Q: The target is bacterial cyclic pyranopterin monophosphate synthase: MKRSGRRPAARLSHLDQRGRARMVDVSSKPPTVRQAAAEGSLRMSREAFRAIRSRNVAKGDAVALARVAGIAAAKKTSELIPLCHAVPLEHVGVDVRLGADGHTIKVSATALARWSTGVEMEAMVAVATALLTLYDMAKAIDRGMTLGSIRLVRKSGGRSGTYVRPGS

The starting minibinder has 69 residues: SEEALEAAIKVLLSAVGVPPGKVTEKQLKELLKKNGLDDIYDFLPDDDKEFYEKAFKYAKKKGILKDDD

Predicted starting complex, target first:
Amino acid sequence: MKRSGRRPAARLSHLDQRGRARMVDVSSKPPTVRQAAAEGSLRMSREAFRAIRSRNVAKGDAVALARVAGIAAAKKTSELIPLCHAVPLEHVGVDVRLGADGHTIKVSATALARWSTGVEMEAMVAVATALLTLYDMAKAIDRGMTLGSIRLVRKSGGRSGTYVRPGS
Amino acid sequence: SEEALEAAIKVLLSAVGVPPGKVTEKQLKELLKKNGLDDIYDFLPDDDKEFYEKAFKYAKKKGILKDDD
């Protein structure tokens, strides 16, 4: 049985009517509270995982380095992602968790601002950079490590409403 | 470890584009402010703040940061 009706065509972000890249016009948007959370993983050999775990248990320094790298990158997202507006973040959190499987490190990030654009890219950049920082620490042991499943988990605030990833 | 303490300061120096041995802690903090990174410590858990305090002390001891004289 066919249902009548048409859905709007999907459109890429940051494009003008001719399909050329441009930043979103925010001049008419009031600031609101904007939140986003993202996650990702780094999969590695047991040897690389143990090396990172050993440093983290003894000193906490692997996690501290990944956290500050992620936070700094989040605050510099507009320098990395050319069409993103600079956003004055009120909070960025980065959490690093060593997985029970002995092969996976998981990173999650949250971002908060009162602003006229969302902060999902800041959360995503924080995760990616924290994962790359951990990769750099262990790359001499395992060049085959895989960053994976970097994804938005939640966003809220703004006219498009709330997004929550299923199963989160 | 001493390697992690050095790396911690290296992250901050890299964020402002300054090589080791060229600035004091005060000058680095001023550069962080100029680059919108001066509040980064407000976002860190207390255990990480303690780690970074040790890192600044180590960096001055080893000449990675100049003394505040």
């Amino acid at each position: 049985m066919k249902r009548s009706g048409r859905r709007p065509a999907a459109r890429l972000s940051h494009l003008d009517q001719r399909g050329r890249a441009r930043m979103v016009d925010v001049s008419s948007k009031p600031p609101t509270v904007r939140q986003a959370a993202a996650e990702g993983s780094l999969r590695m050999s047991r040897e690389a995982f143990r090396a990172i775990r050993s440093r983290n248990v003894a000193k906490g320094d692997a996690v501290a380095l990944a956290r500050v790298a992620g936070i700094a990158a989040a605050k510099k997202t507009s320098e990395l992602i050319p069409l993103c507006h600079a956003v004055p973040l009120e909070h960025v959190g980065v959490d690093v968790r060593l997985g029970a499987d002995g092969h996976t490190i998981k990173v999650s990030a949250t971002a908060l601002a009162r602003w006229s654009t969302g902060v999902e890219m800041e959360a995503m950049v924080a995760v990616a950079t924290a994962l790359l920082t951990l990769y750099d620490m262990a790359k001499a042991i395992d060049r085959g490590m895989t960053l994976g499943s970097i994804r938005l988990v939640r966003k809220s605030g703004g006219r498009s409403g709330t997004y929550v990833r299923p199963g989160s | 470890s001493e390697e992690a303490l050095e790396a911690a300061i290296k992250v901050l120096l890299s964020a402002v584009g300054v090589p080791p041995g060229k600035v004091t802690e005060k000058q680095l903090k001023e550069l962080l402010k100029k680059n919108g990174l001066d509040d980064i410590y407000d976002f860190l858990p207390d255990d990480d703040k303690e780690f970074y305090e040790k890192a600044f002390k180590y960096a001055k001891k080893k000449g990675i940061l100049k003394d505040d004289d």

Where do they meet?

A: The target site is mostly helical. Ala64, Leu65, Val68, Ile71 and Ala72 form a nonpolar patch bordered by Arg55, Lys59, Asp61, Arg67, Lys75 and Lys76. Beside it lie loop residue Leu89 and a strand carrying Glu90, His91 and Val92. Every structure and effect described here is computed, not measured.

Q: The starting design is the first parent, the best design so far. How does Leu37Glu + Asp48Ser compare?

A: Binder Leu37, in helix 3, rests on target Lys75, while Asp48, in helix 4, touches target Ala64 and forms a salt bridge with Arg67. The pair is predicted to be harmful. No reliable pose emerges, but losing both nonpolar packing and a charge pair may be responsible.

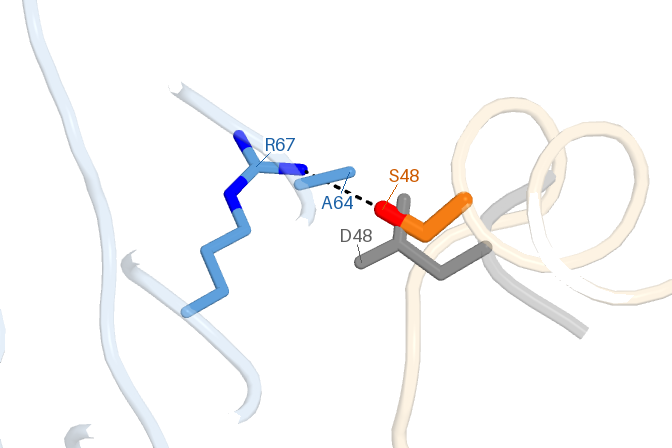
Asp48Ser near target Ala64 and Arg67, with the old side chain gray, the new one orange and target residues blue. Throughout, dashed lines are the polar contacts of just the one model drawn; only those that persist from model to model count as bonds in the text.

Q: What about Ile40Tyr + Asp48Leu?

A: Ile40, in binder helix 3, sits against target Ile71 and Ala72, and Asp48 pairs with target Arg67. The calculation disfavors this mutant and cannot place it with confidence. Tyrosine may be too bulky, and leucine cannot form a salt bridge.

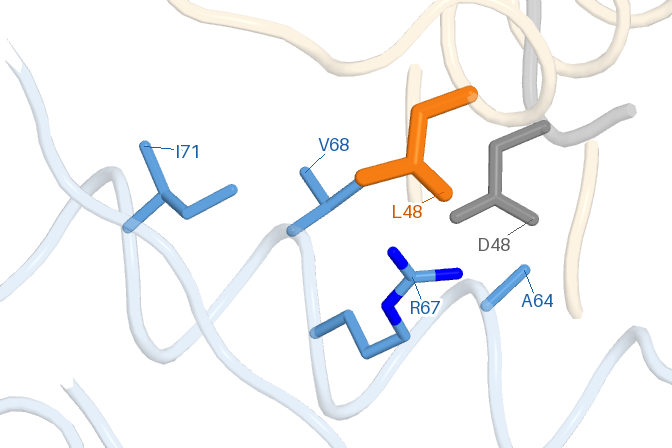
Asp48Leu near target Ala64, Arg67, Val68 and Ile71.

Q: And Phe43Met alone?

A: Phe43, in binder helix 3, contacts target Ile71, Lys75, Glu90, His91 and Val92. The edit is predicted to be harmless, with no real gain, so the parent stays. Methionine keeps only the His91 contact, and the contacts do not explain why that costs so little.

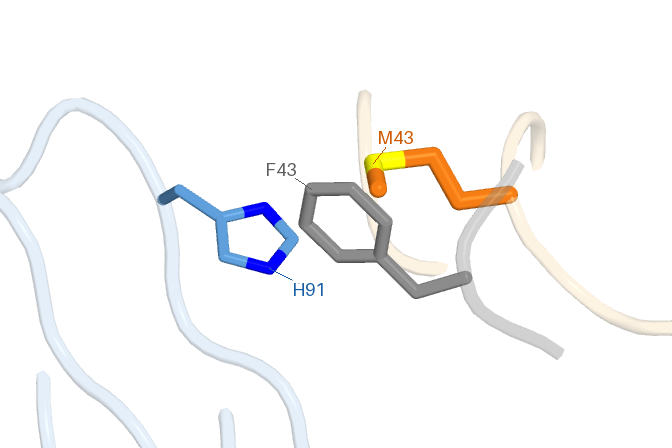
Phe43Met beside target His91, with the old binder laid onto the new pose.

Q: What does Ala8Phe + Phe43Trp do?

A: Ala8, in binder helix 1, only grazes target Leu65, while Phe43 spans the target's helix and strand. The modelled interaction gets stronger, and this mutant becomes the parent. Phe8 lies against target Leu65 and Val68, although binder Tyr52 leaves Val68. Trp43 keeps the old ring's partners, adds target Leu89 and hydrogen-bonds to the backbone of Glu90. Both larger side chains plausibly bury more surface, so neither earns sole credit.

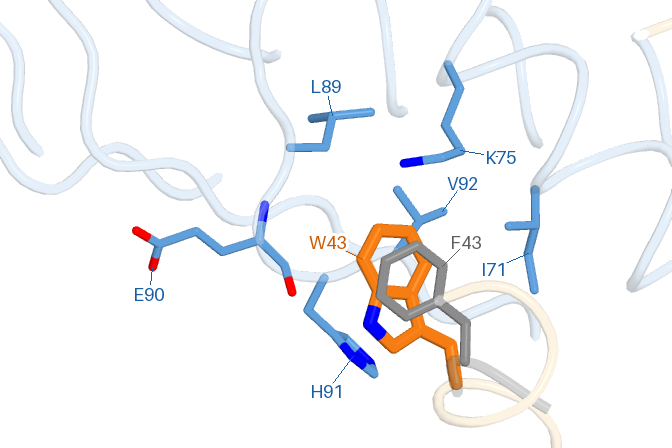
Phe43Trp among target Ile71, Lys75, Leu89, Glu90, His91 and Val92.

Q: On that parent, how does Trp43Asp + Asp48Tyr fare?

A: It replaces the ring lying between target Ile71 and the strand, along with the acid paired with target Arg67. Affinity is expected to fall sharply. There is no dependable pose; probably a small, charged aspartate cannot replace the ring's packing, and tyrosine gives up the charge pair.

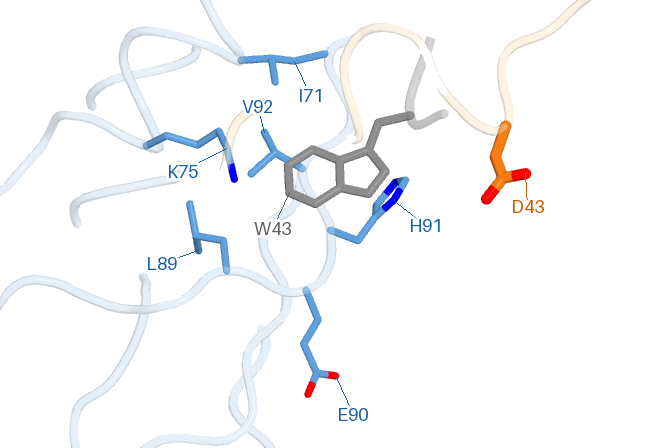
Trp43Asp laid onto the parent's pose, near target Ile71, Lys75 and Leu89 through Val92.

Q: What happens with Phe8Arg + Leu12Ile?

A: In binder helix 1, Phe8 covers target Leu65 and Val68, and Leu12 just reaches Val68. This mutant is strongly disfavored by the calculation, and its placement is uncertain. A charge facing the nonpolar patch is one possible cause, and isoleucine's poorer fit to helices is another.

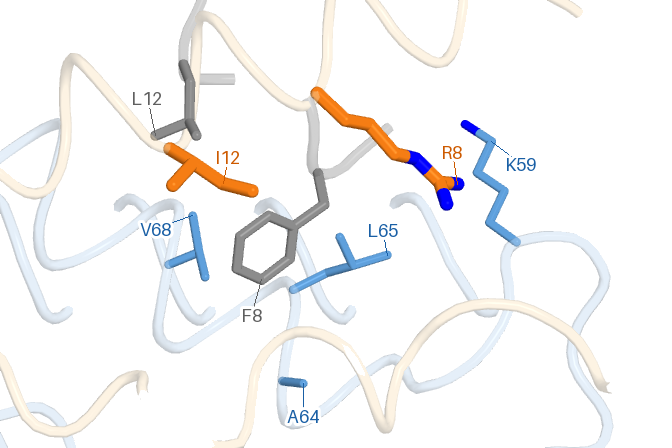
Phe8Arg + Leu12Ile near target Lys59, Ala64, Leu65 and Val68.

Q: And Ala4Asp + Asp48Glu?

A: Ala4, in binder helix 1, touches target Asp61, and Asp48 meets target Ala64 and Arg67. The modelled interaction gets weaker, with no settled pose. Asp4 may repel Asp61, while glutamate keeps the charge at position 48 but could hold it too far out.

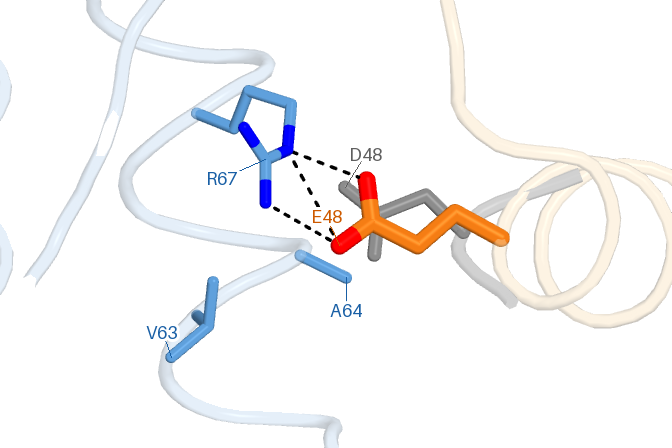
Asp48Glu near target Val63, Ala64 and Arg67.

Q: How about Trp43Ser + Asp48Tyr?

A: Binder Trp43 spans the target's helix and strand, and Asp48 pairs with target Arg67. These edits are predicted to be very harmful, and the binder finds no clear position. Uncharged serine fares much as aspartate does alongside Tyr48, suggesting that the trouble goes beyond a charge at position 43.

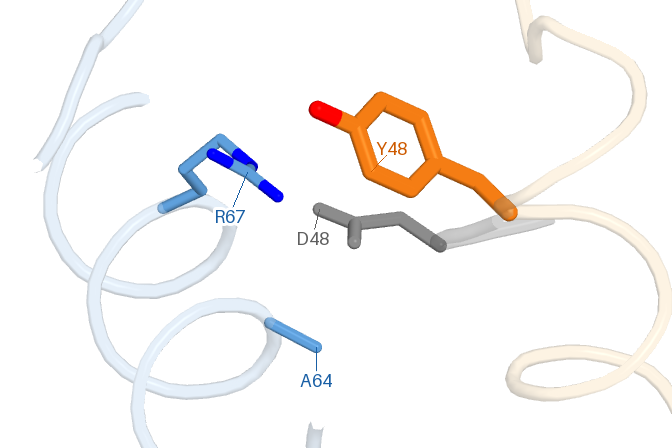
Asp48Tyr laid onto the parent's pose, near target Ala64 and Arg67.

Q: What comes of Ser14Thr + Asp39Ala?

A: Ser14, in binder helix 1, brushes target Lys76, and Asp39, in helix 3, forms a salt bridge with target Lys75. The pair is expected to reduce affinity greatly. No trustworthy pose is available. Losing the bridge is a plausible cause, though threonine's share is unknown.

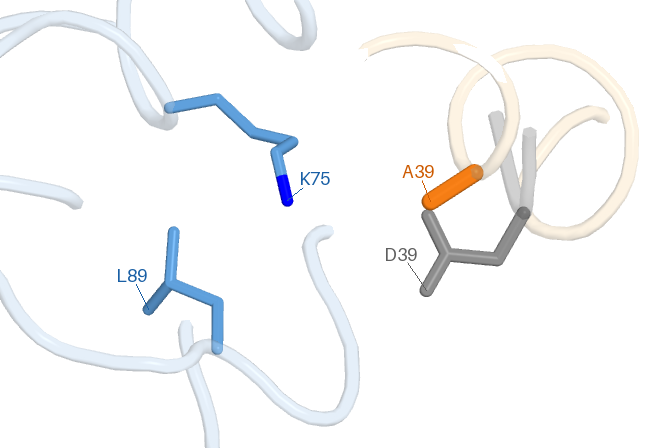
Asp39Ala near target Lys75 and Leu89.

Q: And Ala4Leu + Trp43Phe?

A: Binder Ala4 rests on target Asp61, while Trp43 packs broadly and bonds to the backbone of target Glu90. The calculation heavily disfavors this mutant, leaving its pose unresolved. Phenylalanine cannot donate that hydrogen bond, and leucine may crowd Asp61.

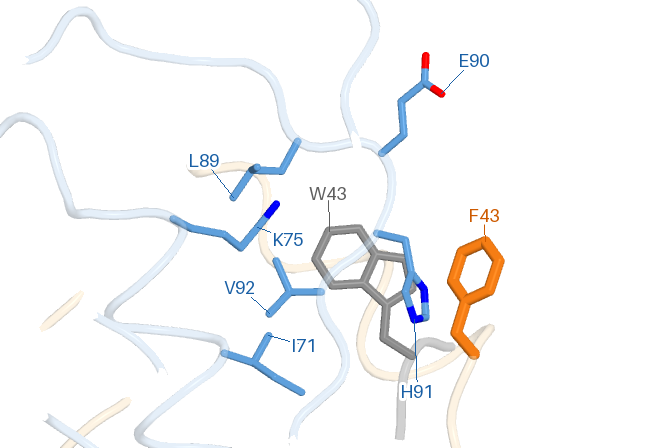
Trp43Phe laid onto the parent's pose, near target Ile71, Lys75 and Leu89 through Val92.

Q: What about Phe8Ala + Lys54Arg?

A: Binder Phe8 lies on target Leu65 and Val68, whereas Lys54, in helix 4, has no lasting target contact. The pair is predicted to be helpful and is carried forward. Ala8 only skims Leu65, but Arg54 forms a salt bridge with target Asp61 and a hydrogen bond to the backbone of Lys59. Binder Leu44 gains target Arg67, Val68 and Ile71, while Ile40 leaves Ile71 and Trp43 loses its hydrogen bond. Arginine's multiple hydrogen-bond donors may outweigh any packing lost with Phe8.

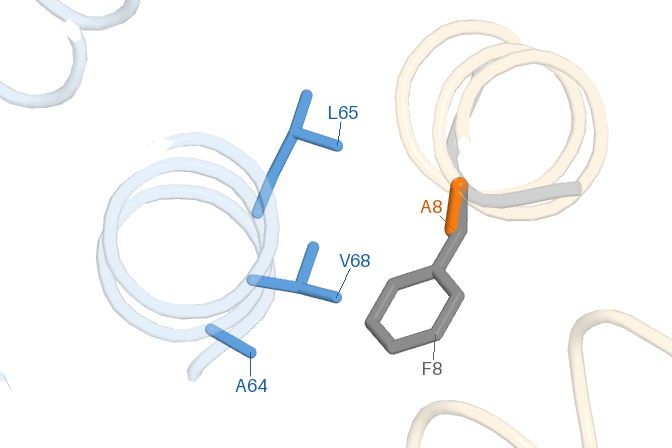
Phe8Ala near target Ala64, Leu65 and Val68.

Q: From there, what does Ala4Leu + Arg54Lys do?

A: Binder Ala4 now lightly touches target Asp61 and Leu65, and Arg54 holds target Lys59 and Asp61. The modelled interaction gets much weaker. Leu4 reaches target Asp61, Ala62 and Met137, but Lys54 finds no steady partner, and binder Leu44 leaves Arg67 and Ile71. Positive charge alone may not suffice at position 54, though leucine's bulk could also be to blame.

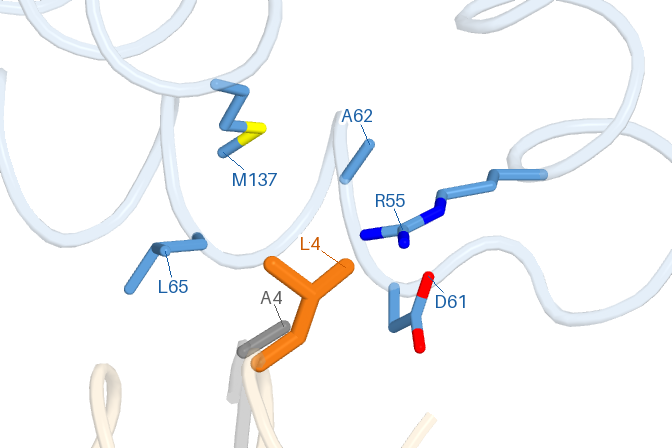
Ala4Leu near target Arg55, Asp61, Ala62, Leu65 and Met137.

Q: And Glu2Asp?

A: Glu2, early in binder helix 1, has no stable contact with the target. Predicted affinity is essentially unchanged, and the parent stays. Aspartate finds no partner either, so shortening this acid probably matters little.

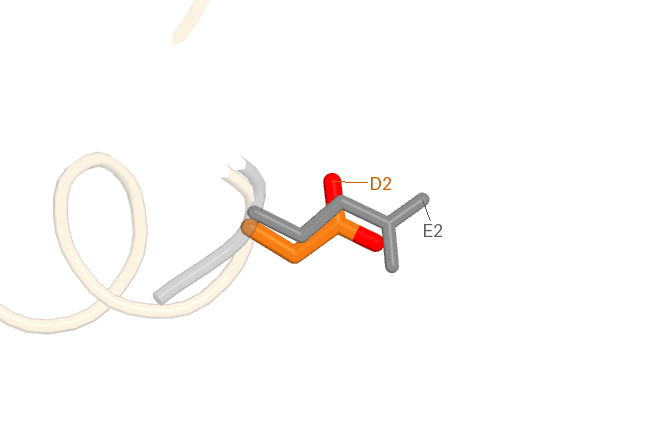
Glu2Asp, with no target residue close enough to be drawn.

Q: How does Trp43Met fare?

A: Binder Trp43 contacts target Ile71, Lys75 and Leu89 through Val92. This single edit is predicted to be very harmful. Methionine retains only Ile71, His91 and Val92, and other contacts rearrange. This isolates tryptophan's value, and since this parent lacks the Glu90 hydrogen bond, the broad ring is the likely asset. Methionine's earlier match with phenylalanine suggests that neither fills the space as well.

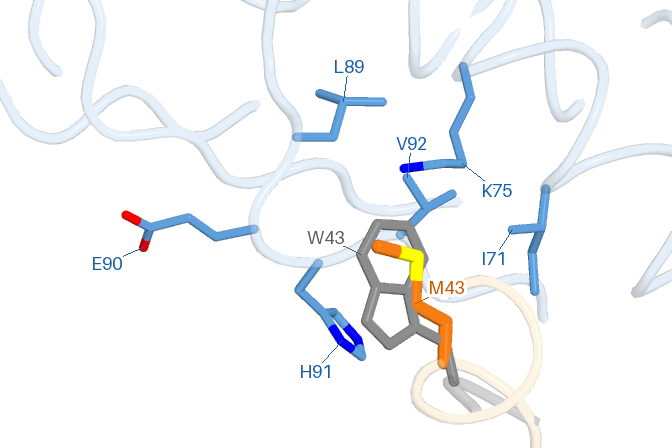
Trp43Met among target Ile71, Lys75 and Leu89 through Val92.

Q: What happens with Ala7Val + Ala15Leu?

A: In binder helix 1, Ala7 sits on target Leu65 and Ala15 grazes target Lys76. A large drop in affinity is expected. Val7 keeps Leu65 and Leu15 reaches target Ala72, but binder Ser1 loses its backbone hydrogen bond to Asp61, and binder Leu44 leaves Arg67 and Ile71. Larger side chains may disturb how the helix sits, although gains elsewhere make the contacts inconclusive.

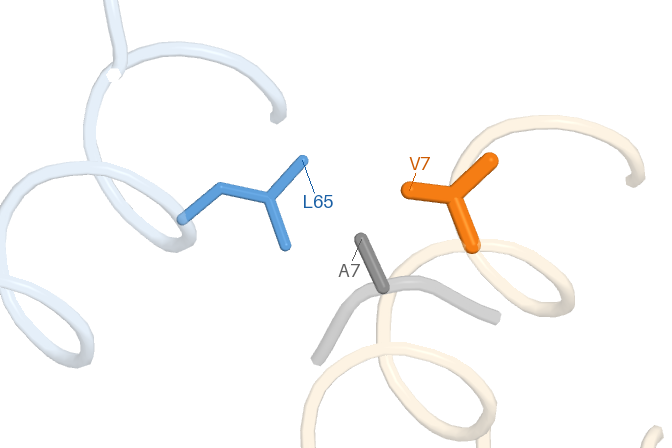
Ala7Val beside target Leu65.

Q: And Ile40Asn + Arg54Lys?

A: Binder Ile40 leans on target Ala72 and Lys75, and Arg54 engages target Lys59 and Asp61. The calculation strongly disfavors the pair. Neither new residue makes a lasting contact, and the binder shifts, with its Val11 and Leu12 meeting target Val68 and its Leu37 and Trp43 leaving Lys75. A polar amide probably suits the nonpolar patch poorly, but the loss of arginine may contribute too.

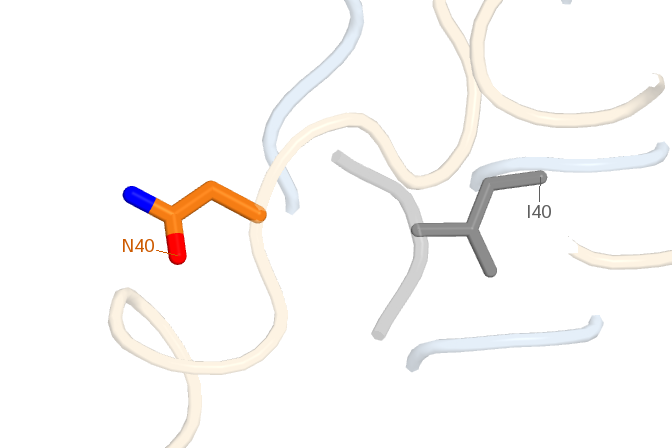
Ile40Asn, with the old binder laid onto the new pose and no target residue close enough to be drawn.

Q: What about Ala4Pro?

A: Binder Ala4 makes only glancing contact with target Asp61 and Leu65. The edit is expected to enhance affinity greatly, and this mutant becomes the parent. Pro4 nestles against target Arg55, Asp61 and Leu65. Binder Trp43 regains its Glu90 hydrogen bond, Ile40 trades Lys75 for Ile71, and Asp48 replaces Leu44 in packing against Arg67, while Ser1 loses its bond to Asp61. Proline is often tolerated in a helix's first turn, where its compact ring may add both packing and rigidity.

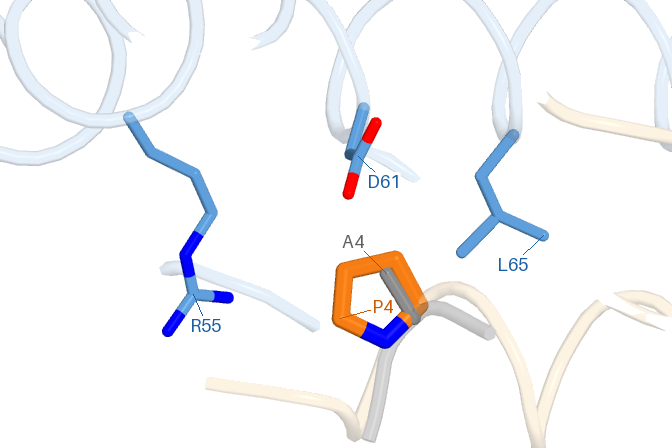
Ala4Pro near target Arg55, Asp61 and Leu65.

Q: How does Ala15Trp + Gly36Glu compare with that parent?

A: Binder Ala15 brushes target Lys76, and Gly36, in a loop, hydrogen-bonds through its backbone to target Lys75. The modelled interaction becomes far weaker. Trp15 lies on target Ala72 and Lys76, and Glu36 keeps the backbone bond, but Pro4 leaves target Leu65. The large ring may lever helix 1 out of place, or the loop may need glycine's flexibility.

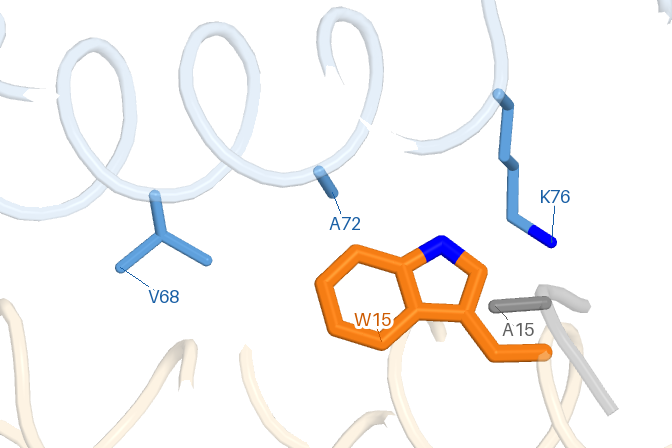
Ala15Trp near target Val68, Ala72 and Lys76.

Q: And Gly36Ala + Leu37Phe?

A: Both binder residues meet target Lys75, Gly36 by its backbone and Leu37 by its side chain. The pair is predicted to be very harmful. Phe37 still rests on Lys75, but Ala36 hardly reaches it. Binder Asp39 loses its salt bridge and Trp43 its hydrogen bond, despite new bonds from Ser14 and Arg54. Added bulk probably upsets the fit around Lys75.

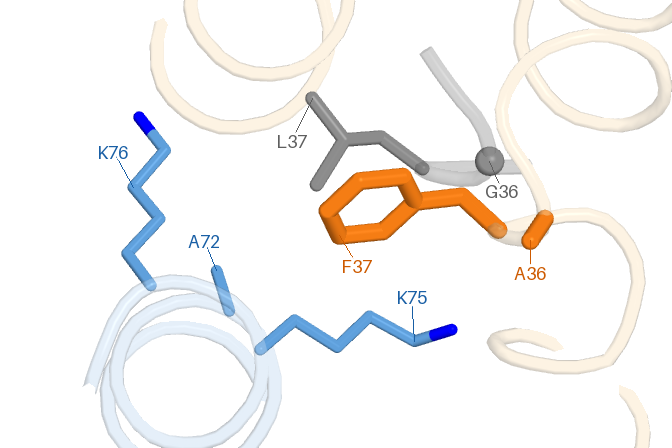
Gly36Ala + Leu37Phe near target Ala72, Lys75 and Lys76.

Q: Which design is best overall?

A: The one carrying Ala4Pro + Phe43Trp + Lys54Arg. It is strongly favored over the start by the calculation, and its interface is predicted with confidence. Its sequence is: SEEPLEAAIKVLLSAVGVPPGKVTEKQLKELLKKNGLDDIYDWLPDDDKEFYERAFKYAKKKGILKDDD

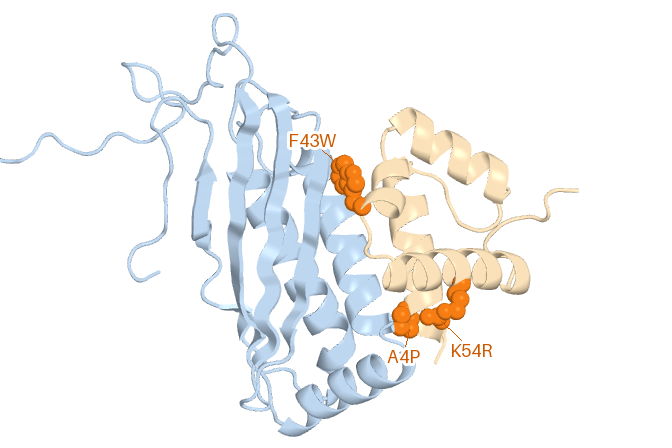
The whole final complex, with the target pale blue, the binder pale orange and side chains that differ from the start as orange spheres.

Q: What does this target want from a binder?

A: The predictions favor nonpolar packing framed by charge pairs. Single edits give the clearest support to binder Trp43, a broad ring between target Ile71 and the strand, and Pro4, a compact ring against target Arg55, Asp61 and Leu65. Between them, binder Ala7, Ile40, Leu44 and Phe51 cover the nonpolar patch.

At the rim, paired edits suggest keeping binder Asp39 for target Lys75, Asp48 for target Arg67, and Arg54 for target Asp61, even though that arginine ends up near the like charge of target Lys59. Binder Glu3 also pairs with target Arg55, and binder Gly36 and Leu37 help hold Lys75.

The predictions argue against shrinking Trp43. Less certainly, because those edits come in pairs, they also disfavor removing salt bridges, turning polar groups toward the nonpolar patch, placing leucine or aspartate at binder position 4, and enlarging positions 7, 15, 36 or 37.